The target is a YbjN domain-containing protein from Candidatus Thorarchaeota.

Target sequence: MSKLDDIAALLDEIEIIYTREEAGLLMVWDTAQFDDLKVLILASPDENWIFITALFTKFSKIPQEEQHKLMYDMLVSSWKVNGVKFVITKDDYISVTAETNDTDLTGEELRTLIDNTVGACDVLATFTPGYGD

Starting minibinder sequence: MTKEEKVKEFREFLREIKGGNEDLDPDEATEEELLEMIEEADRIVEKLKERFGIDDPERGKNAVAAYFGNPGAAKMLKKLLFED

A model of the two together, with the target as the first chain:
């Protein structure tokens, strides 16, 4: 029984709709800024960590003169807000990530992690210059 | 722009927010409530400029939409804009 099987059972319990993908569990959310925001739940290879993540746009697509400020604002915001971080992935994506290694995760705690990720996505849209892919 | 026009425009703005804030009901909000929300929106825009140097109208509108339309975003914006 995989970690993602345990998380899927929690999603069923709290009645969140998801689909199983090859990489993880995919949710789709409508937010203040996004139609159909894709939020993915992943497990680490050693099954010790769960990640809840959403990808925005590639960092390289941000105008060069704005990149330094955006990185600074992302770092400051990661310090000030709780339960999420604003990062640049190895594939160059600006992203929001929540994570946990809690072995006794409840449905309520999972819901909080998801809400934090979804909330942070709308916050991230405030800092970004308004470009899509 | 008159207060009446500001209230009308703000109510229309709130109606267009897509997020899942079930407690947001633009049509049941009184004029007094909407004026208070406009004042809060002005403070958000002012703090966004002060703390993040962001004064672009589009990003200001996005921040206000996130604040009223997404409770999770509102919590984070309060920390970013109004707390040390």
């Amino acid at each position: 029984m995989s970690k993602l099987d345990d998380i899927a059972a929690l999603l069923d319990e709290i009645e969140i709709i998801y689909t199983r993908e090859e990489a993880g569990l995919l949710m789709v959310w409508d937010t203040a800024q996004f139609d159909d925001l894709k939020v993915l739940i992943l497990a680490s290879p050693d099954e010790n960590w769960i990640f809840i993540t959403a990808l925005f746009t590639k960092f390289s697509k941000i105008p060069q003169e704005e990149q330094h400020k955006l990185m600074y604002d992302m770092l400051v915001s990661s310090w000030k807000v709780n339960g999420v971080k604003f990062v640049i992935t190895k594939d160059d994506y600006i992203s929001v990530t929540a994570e946990t290694n809690d072995t006794d995760l409840t449905g309520e705690e999972l819901r909080t992690l998801i809400d934090n990720t979804v909330g942070a996505c709308d916050v991230l849209a405030t800092f970004t210059p308004g470009y899509g892919d | 722009m008159t207060k009446e026009e500001k209230v009308k425009e703000f109510r229309e703005f709130l109606r267009e927010i897509k997020g899942g804030n079930e407690d947001l009901d633009p049509d049941e909000a009184t004029e007094e409530e909407l004026l208070e929300m406009i004042e809060e929106a002005d403070r958000i825009v002012e703090k966004l400029k002060e703390r993040f140097g962001i004064d672009d109208p589009e990003r200001g509108k996005n921040a206000v939409a996130a604040y009223f339309g997404n409770p999770g975003a509102a919590k984070m914006l309060k920390k970013l804009l109004f707390e040390d």

All structures and binding outcomes here are computed predictions, so experiments might show something different.

Q: Does G19L/M76V/L77Y leave the binder binding better or worse than the starting design, our first baseline?

A: Worse, by prediction. In binder helix 4, M76 packs against target V81, V84, N116, A120 and V123, whereas the shorter valine misses V84 and N116. Neighboring Y77 keeps the contact with target V123 and adds a hydrogen bond to T126, while binder loop residue L19 finds no lasting partner. The lost packing may outweigh the new bond.

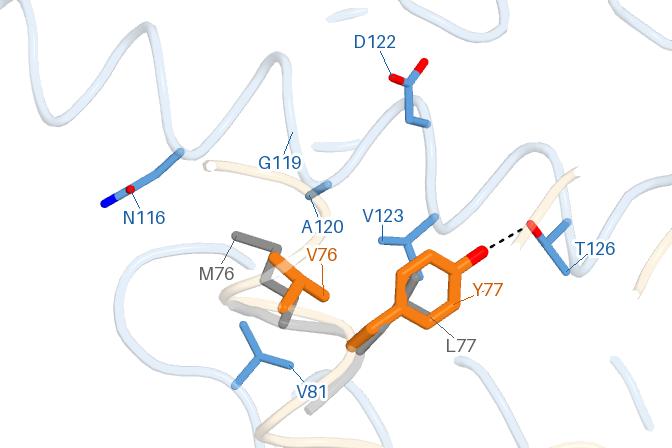
M76V/L77Y near target V81, V123 and T126, with old side chains gray, new ones orange and target residues blue. In every panel, a dashed line is a polar contact in that particular model; the description keeps to bonds found in a majority of the models.

Q: Is the N62G/N70L/K79R candidate going to bind the target worse?

A: Yes, it is predicted to. Glycine at binder position 62, in helix 3, gives up packing against target Q33. Loop residue L70 touches target T31 and D122 but cannot make asparagine's hydrogen bond to D122. In helix 4, K79R exchanges a hydrogen bond to target N82 for one to the target's K80 backbone. Any of these could contribute.

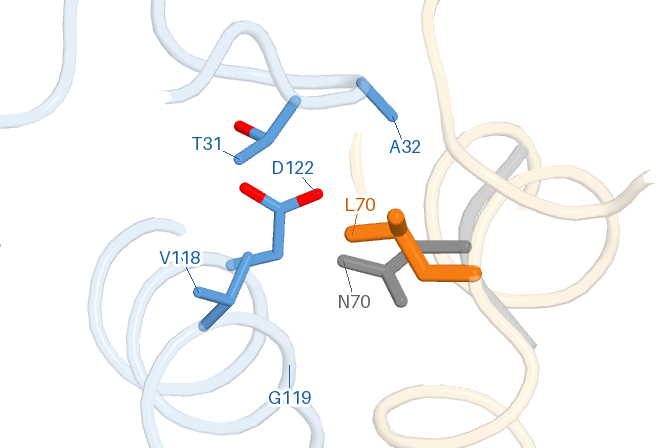
N70L beside target T31 and D122.

Q: Relative to the baseline, is K18I/R51Q a tighter or a looser binder?

A: Looser, as modelled. R51Q, in helix 2, removes a positive charge near target K80, which should ease repulsion. However, K18I costs the binder loop its salt bridge to target D35, and isoleucine's packing against target D30 and backbone hydrogen bond with A32 may not compensate.

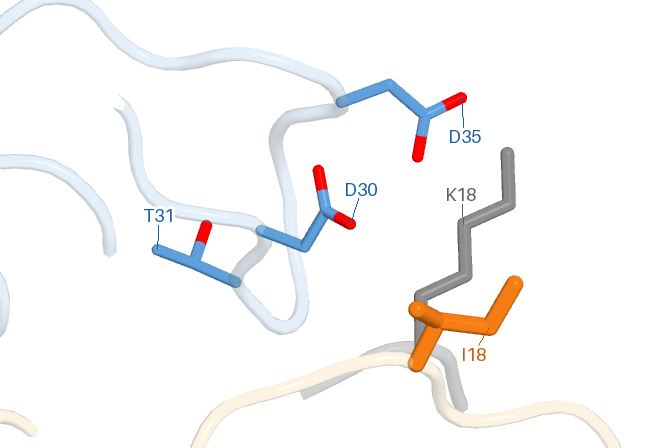
K18I near target D30 and D35.

Q: True or false: G20V/D56S/G72A would boost affinity for the target.

A: False; predicted affinity stays about level, and the baseline stands. The loop mutations change little, with position 20 still grazing target D30 and position 56 making no stable contact. In helix 4, the new methyl of A72 meets target D115, while elsewhere binder L48 loses contact with target T126.

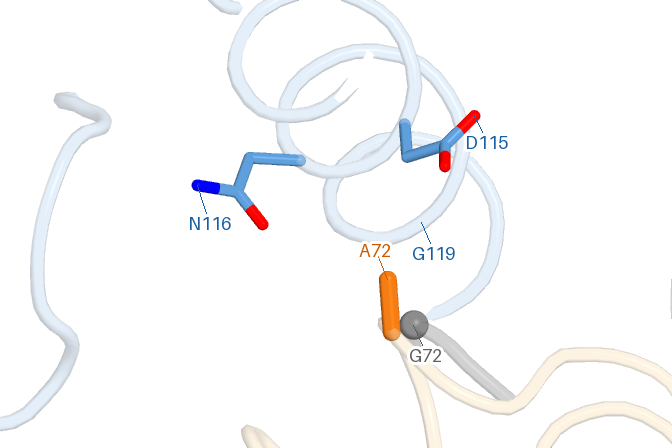
G72A beside target D115, N116 and G119.

Q: Can A65N/G72A be regarded as beneficial for engaging the target?

A: Yes, it is predicted to be beneficial, and it becomes the baseline. In helix 3, binder A65 only brushes target A32 and Q33, whereas asparagine's amide hydrogen-bonds to the A32 backbone. Binder A72 just skims target D115 and G119. The new bond is the likelier explanation, although N65 is not tested alone.

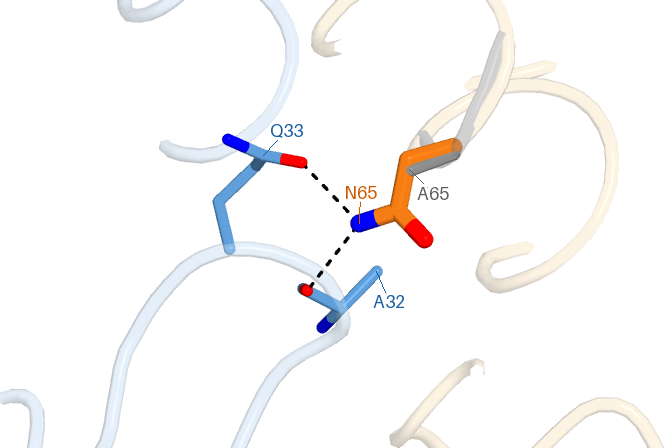
A65N beside target A32 and Q33.

Q: Does the F52I/A73K candidate bind the target better or worse than the baseline?

A: Far worse in the prediction, with no reliable bound arrangement. In the baseline, F52 of helix 2 lies against target D73 and F127, and binder A73 of helix 4 sits on target G119. Alanine facing glycine lets helices approach closely, so lysine may not fit. Branched isoleucine may also lack the ring's reach.

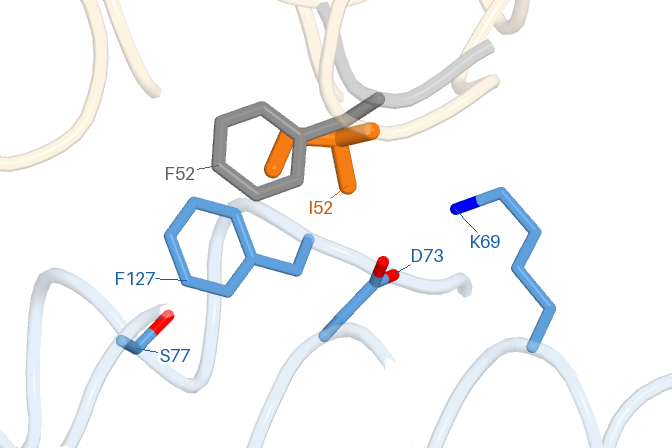
F52I near target K69, D73 and F127.

Q: Is N62A/G69V/M76W going to bind the target worse?

A: Yes, computed binding is far worse. Binder W76 gains contacts with target N82, G119 and the N116 backbone but loses V84 and V123. In helix 3, A62 trades packing on target Q33 for a backbone hydrogen bond, and V69 meets target A32. Binder R59 and A66 lose their packing on target T126 and D122, suggesting that added bulk unsettles this helix.

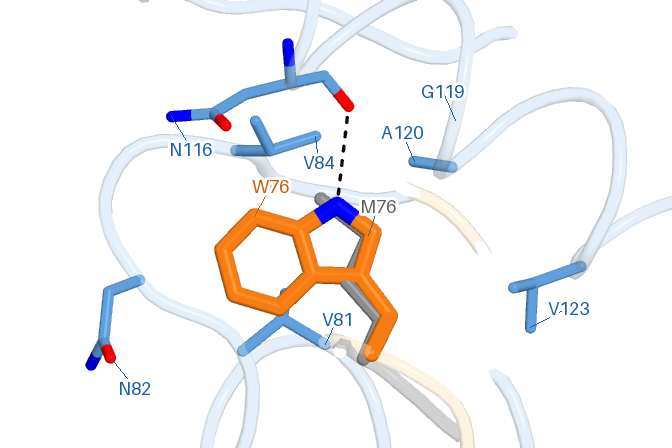
M76W among target V81, V84, N116 and V123.

Q: Compared with the baseline, is K18R/M76N tighter or looser?

A: Much looser, by prediction, and the binder cannot be placed with confidence. Arginine retains the charge that binder K18 offers target D35. M76N is the harsher change chemically, putting a short polar amide where methionine fills the largely hydrophobic patch around target V81, V84 and V123, so it is the stronger suspect.

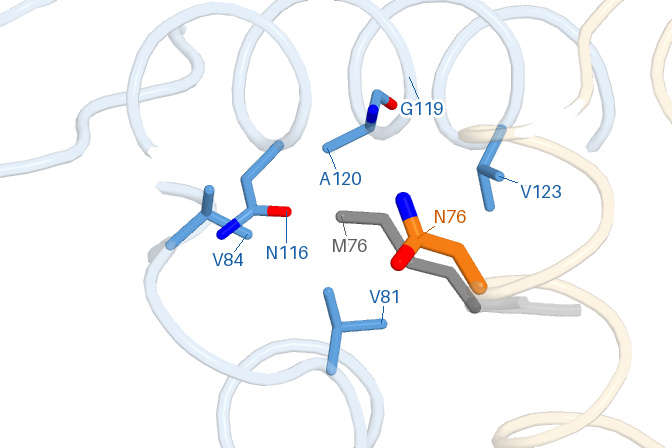
M76N among target V81, V84, A120 and V123.

Q: True or false: K18M/A73L would raise affinity for the target.

A: False; expected affinity falls sharply, and no dependable complex emerges. Methionine cannot form the salt bridge from binder K18 to target D35. Leucine at binder position 73 probably crowds target G119. Both lysine and leucine here appear in poor candidates, which hints that size matters more than charge.

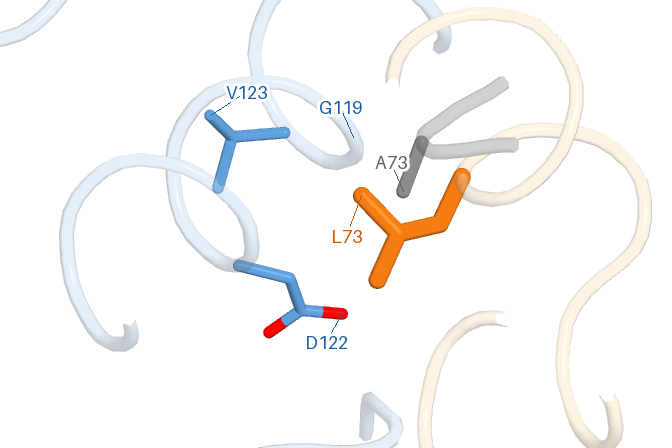
A73L beside target G119, D122 and V123.

Q: Can K18H/A63H/D84E be considered beneficial for binding?

A: No, it is predicted to be highly detrimental, leaving the binder's placement uncertain. Mostly neutral histidine is a poor substitute for K18 opposite target D35. In helix 3, binder A63 rests on target T126, where a ring may not fit. The binder's terminal D84 hardly touches target W79 and K80, so lengthening it probably matters less.

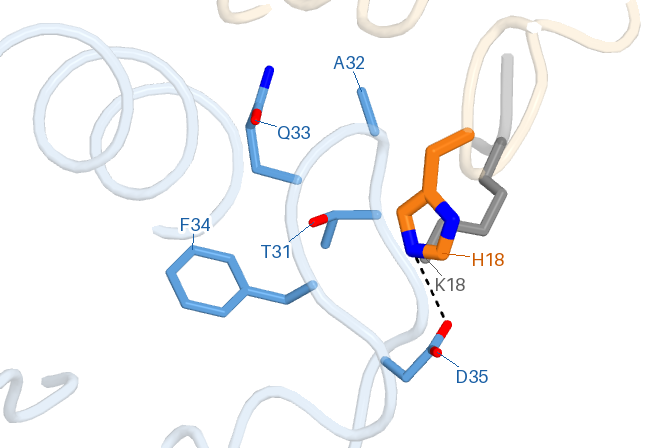
K18H near target A32, F34 and D35.

Q: With F52L/M76Q, does the binder hold the target better or worse than the baseline does?

A: Far worse, as computed. Binder L52 keeps the backbone hydrogen bond to target K69 but no longer packs against D73 or F127. Binder Q76 bonds to the backbone of target N82 and N116, yet of methionine's packing partners it retains only V81. New polar contacts, including a salt bridge from binder R59 to target E66, apparently cannot replace the lost packing.

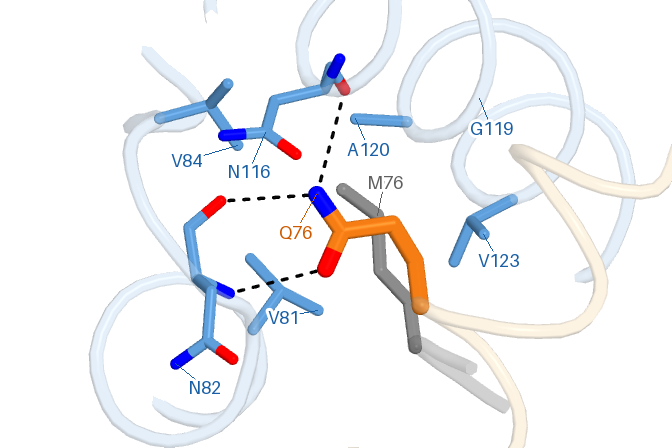
M76Q among target V81, N82 and N116.

Q: Will G19F/A66Y/L77S bind the target worse?

A: Yes, far worse by prediction, with no trustworthy bound structure to inspect. In the baseline, binder A66 of helix 3 lies against target D122, and loop residue G19 grazes target D30, T31 and A32. Aromatic rings may overfill either space. Serine also removes the hydrophobic surface that binder L77 presents to target V123.

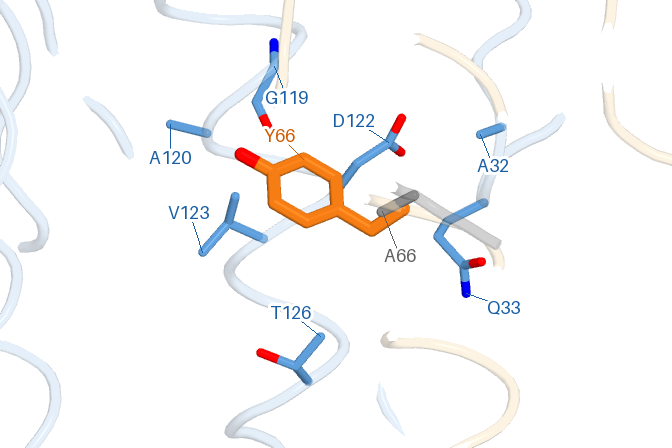
A66Y laid onto the baseline's pose, near target Q33, D122 and T126.

Q: Relative to the baseline, is R59F/A63Y a tighter or a looser binder?

A: Much looser in the model, which settles on no convincing pose. Both original helix 3 residues pack against target T126, and binder R59 also hydrogen-bonds to the target's F127 backbone. Phenylalanine's side chain cannot supply that bond, and tyrosine, like histidine earlier, may be too large for position 63.

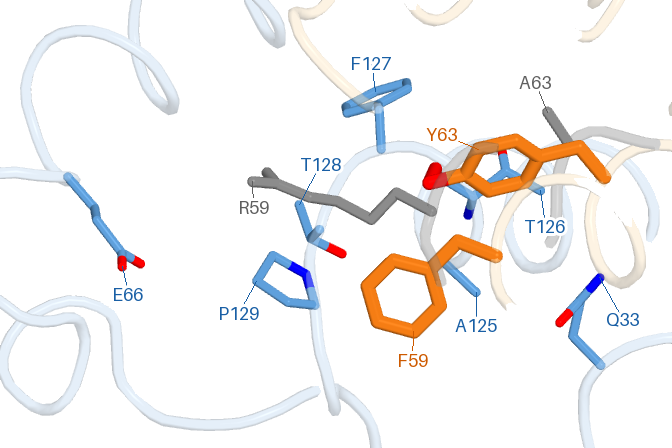
R59F/A63Y near target T126, F127 and T128.

Q: True or false: F52Y/R59W would strengthen binding.

A: False; predicted affinity drops steeply. Binder Y52 preserves phenylalanine's contacts. Binder W59 spreads over target T126, T128, P129 and G130 but loses the hydrogen bond to F127, and binder L80 loses its backbone bond to target K80. These losses may contribute, though the contacts do not fully explain so large a drop.

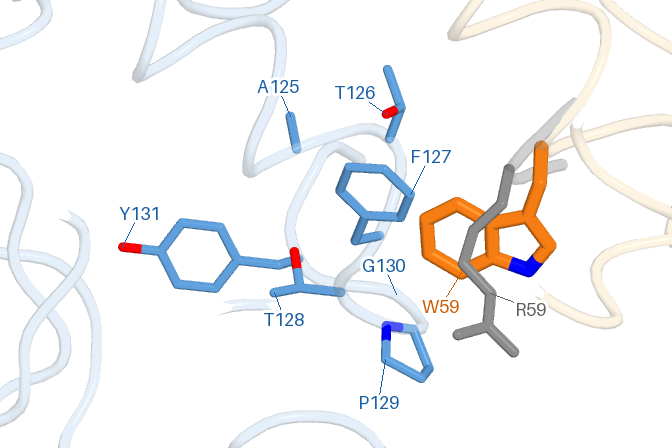
R59W beside target T126, F127, P129 and G130.

Q: Can G53A/L80V be regarded as beneficial for engaging the target?

A: No, its modelled effect is detrimental. In helix 4, binder L80 packs against target S77, K80, V81 and F127, while the shorter valine loses the packing on K80 and V81. Binder loop position 53 only brushes target K69 either way, so reduced reach at position 80 is the likelier cause.

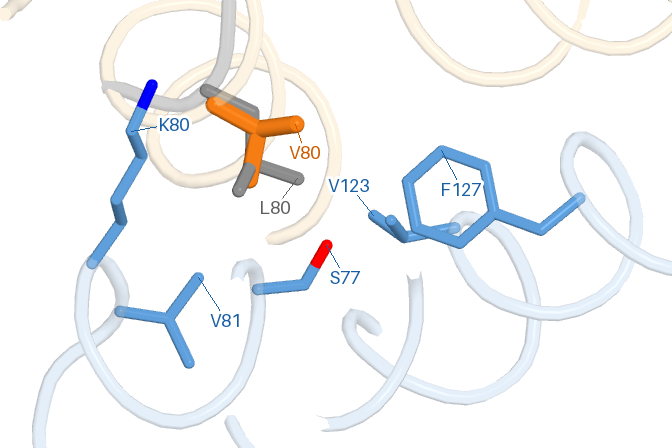
L80V among target S77, K80, V81 and F127.

Q: Does the G20P/F52M candidate bind the target better or worse than the baseline?

A: Better, by prediction, and both mutations join the baseline. Flexible M52 keeps the packing on target D73 and F127 that the leucine candidate loses. P20 lightly touches target D30, T31 and A32 and may stiffen its loop. Binder R59 gains packing on target F127 as binder L80 loses it, and binder N62 bonds to the target's A125 backbone. Neither mutation can be credited alone.

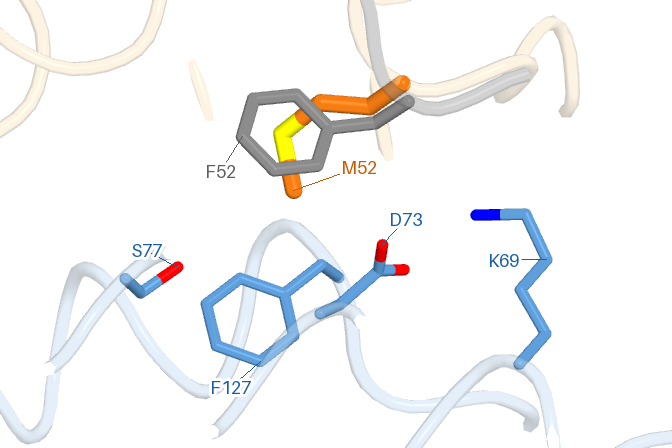
F52M near target K69, D73 and F127.

Q: Is K18Y/L80G going to bind the target worse?

A: Yes, it is expected to bind far worse, and its pose is unresolved. Glycine removes the side chain lying against target S77, K80 and V81 and may fray binder helix 4. Tyrosine also removes the charge that pairs binder K18 with target D35.

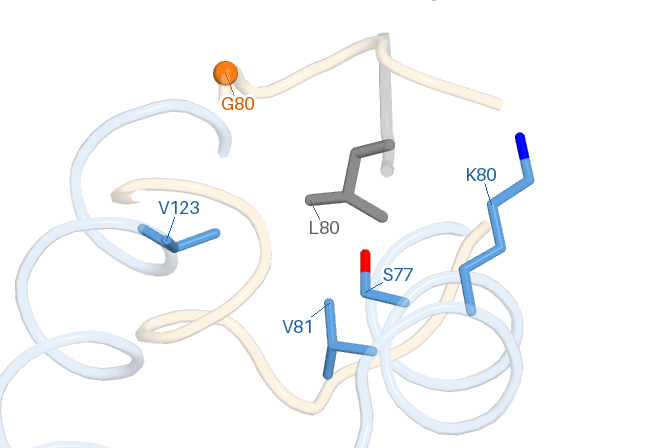
L80G laid onto the baseline's pose, near target S77, K80 and V81.

Q: Compared with the baseline, is L35E/K49N/N62D tighter or looser?

A: Tighter, as predicted, and all three mutations are kept. Binder D62 retains asparagine's hydrogen bond to target Q33 and its packing on Q33 and T126, drops the bond to A125, and adds packing on Y131. Binder P20 settles against target T31, while binder R59 stops packing on target T126 and F127. Positions 35 and 49, in helix 2, make no lasting target contact, but each mutation makes the binder more negative, so the gain cannot be assigned to D62 alone.

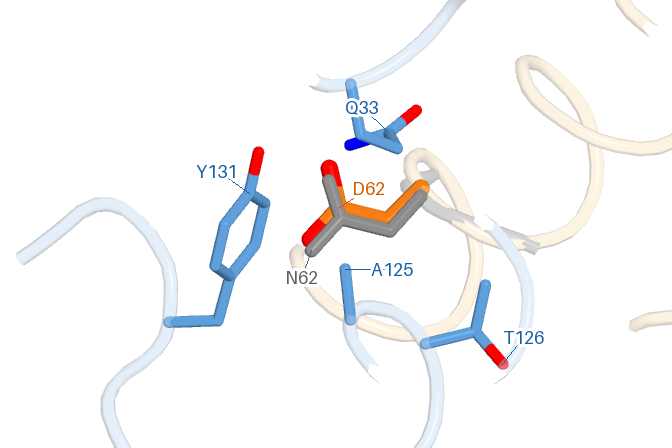
N62D beside target Q33, T126 and Y131.

The best design carries G20P/L35E/K49N/F52M/N62D/A65N/G72A and is predicted to bind far better than the start.

Final sequence: MTKEEKVKEFREFLREIKGPNEDLDPDEATEEELEEMIEEADRIVEKLNERMGIDDPERGKDAVNAYFGNPAAAKMLKKLLFED

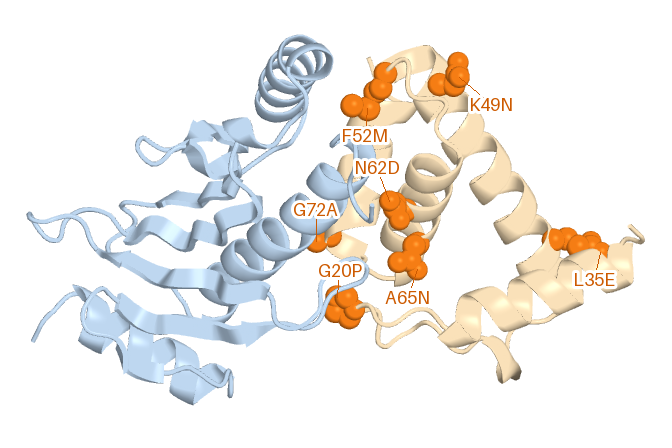
The final complex, with the target pale blue, the binder pale orange and side chains that differ from the start as orange spheres.

For this target, the predictions favor hydrophobic side chains with reach but moderate bulk. Binder M76 covers the patch around target V81, V84, A120 and V123, flanked by binder L77 and L80, while binder M52 lies against target D73 and F127. Where the helices meet closely, they favor alanine, at binder positions 63, 66 and 73, opposite target T126, D122 and G119.

Around this core, they favor polar side chains that hydrogen-bond: binder D62 and N65 to the target's A32 and Q33 loop, N70 to target D122, and R59 to the target's backbone, finally at Y131. Binder P20 suits the contact with target T31. Keeping binder K18 is prudent, since every candidate replacing it fares worse, although its salt bridge is not among the final contacts.

The predictions disfavor shortening positions 76 and 80, making 76 polar or aromatic, enlarging the three alanines, and placing rings at 59. Because every candidate combines mutations, each of these preferences remains an inference.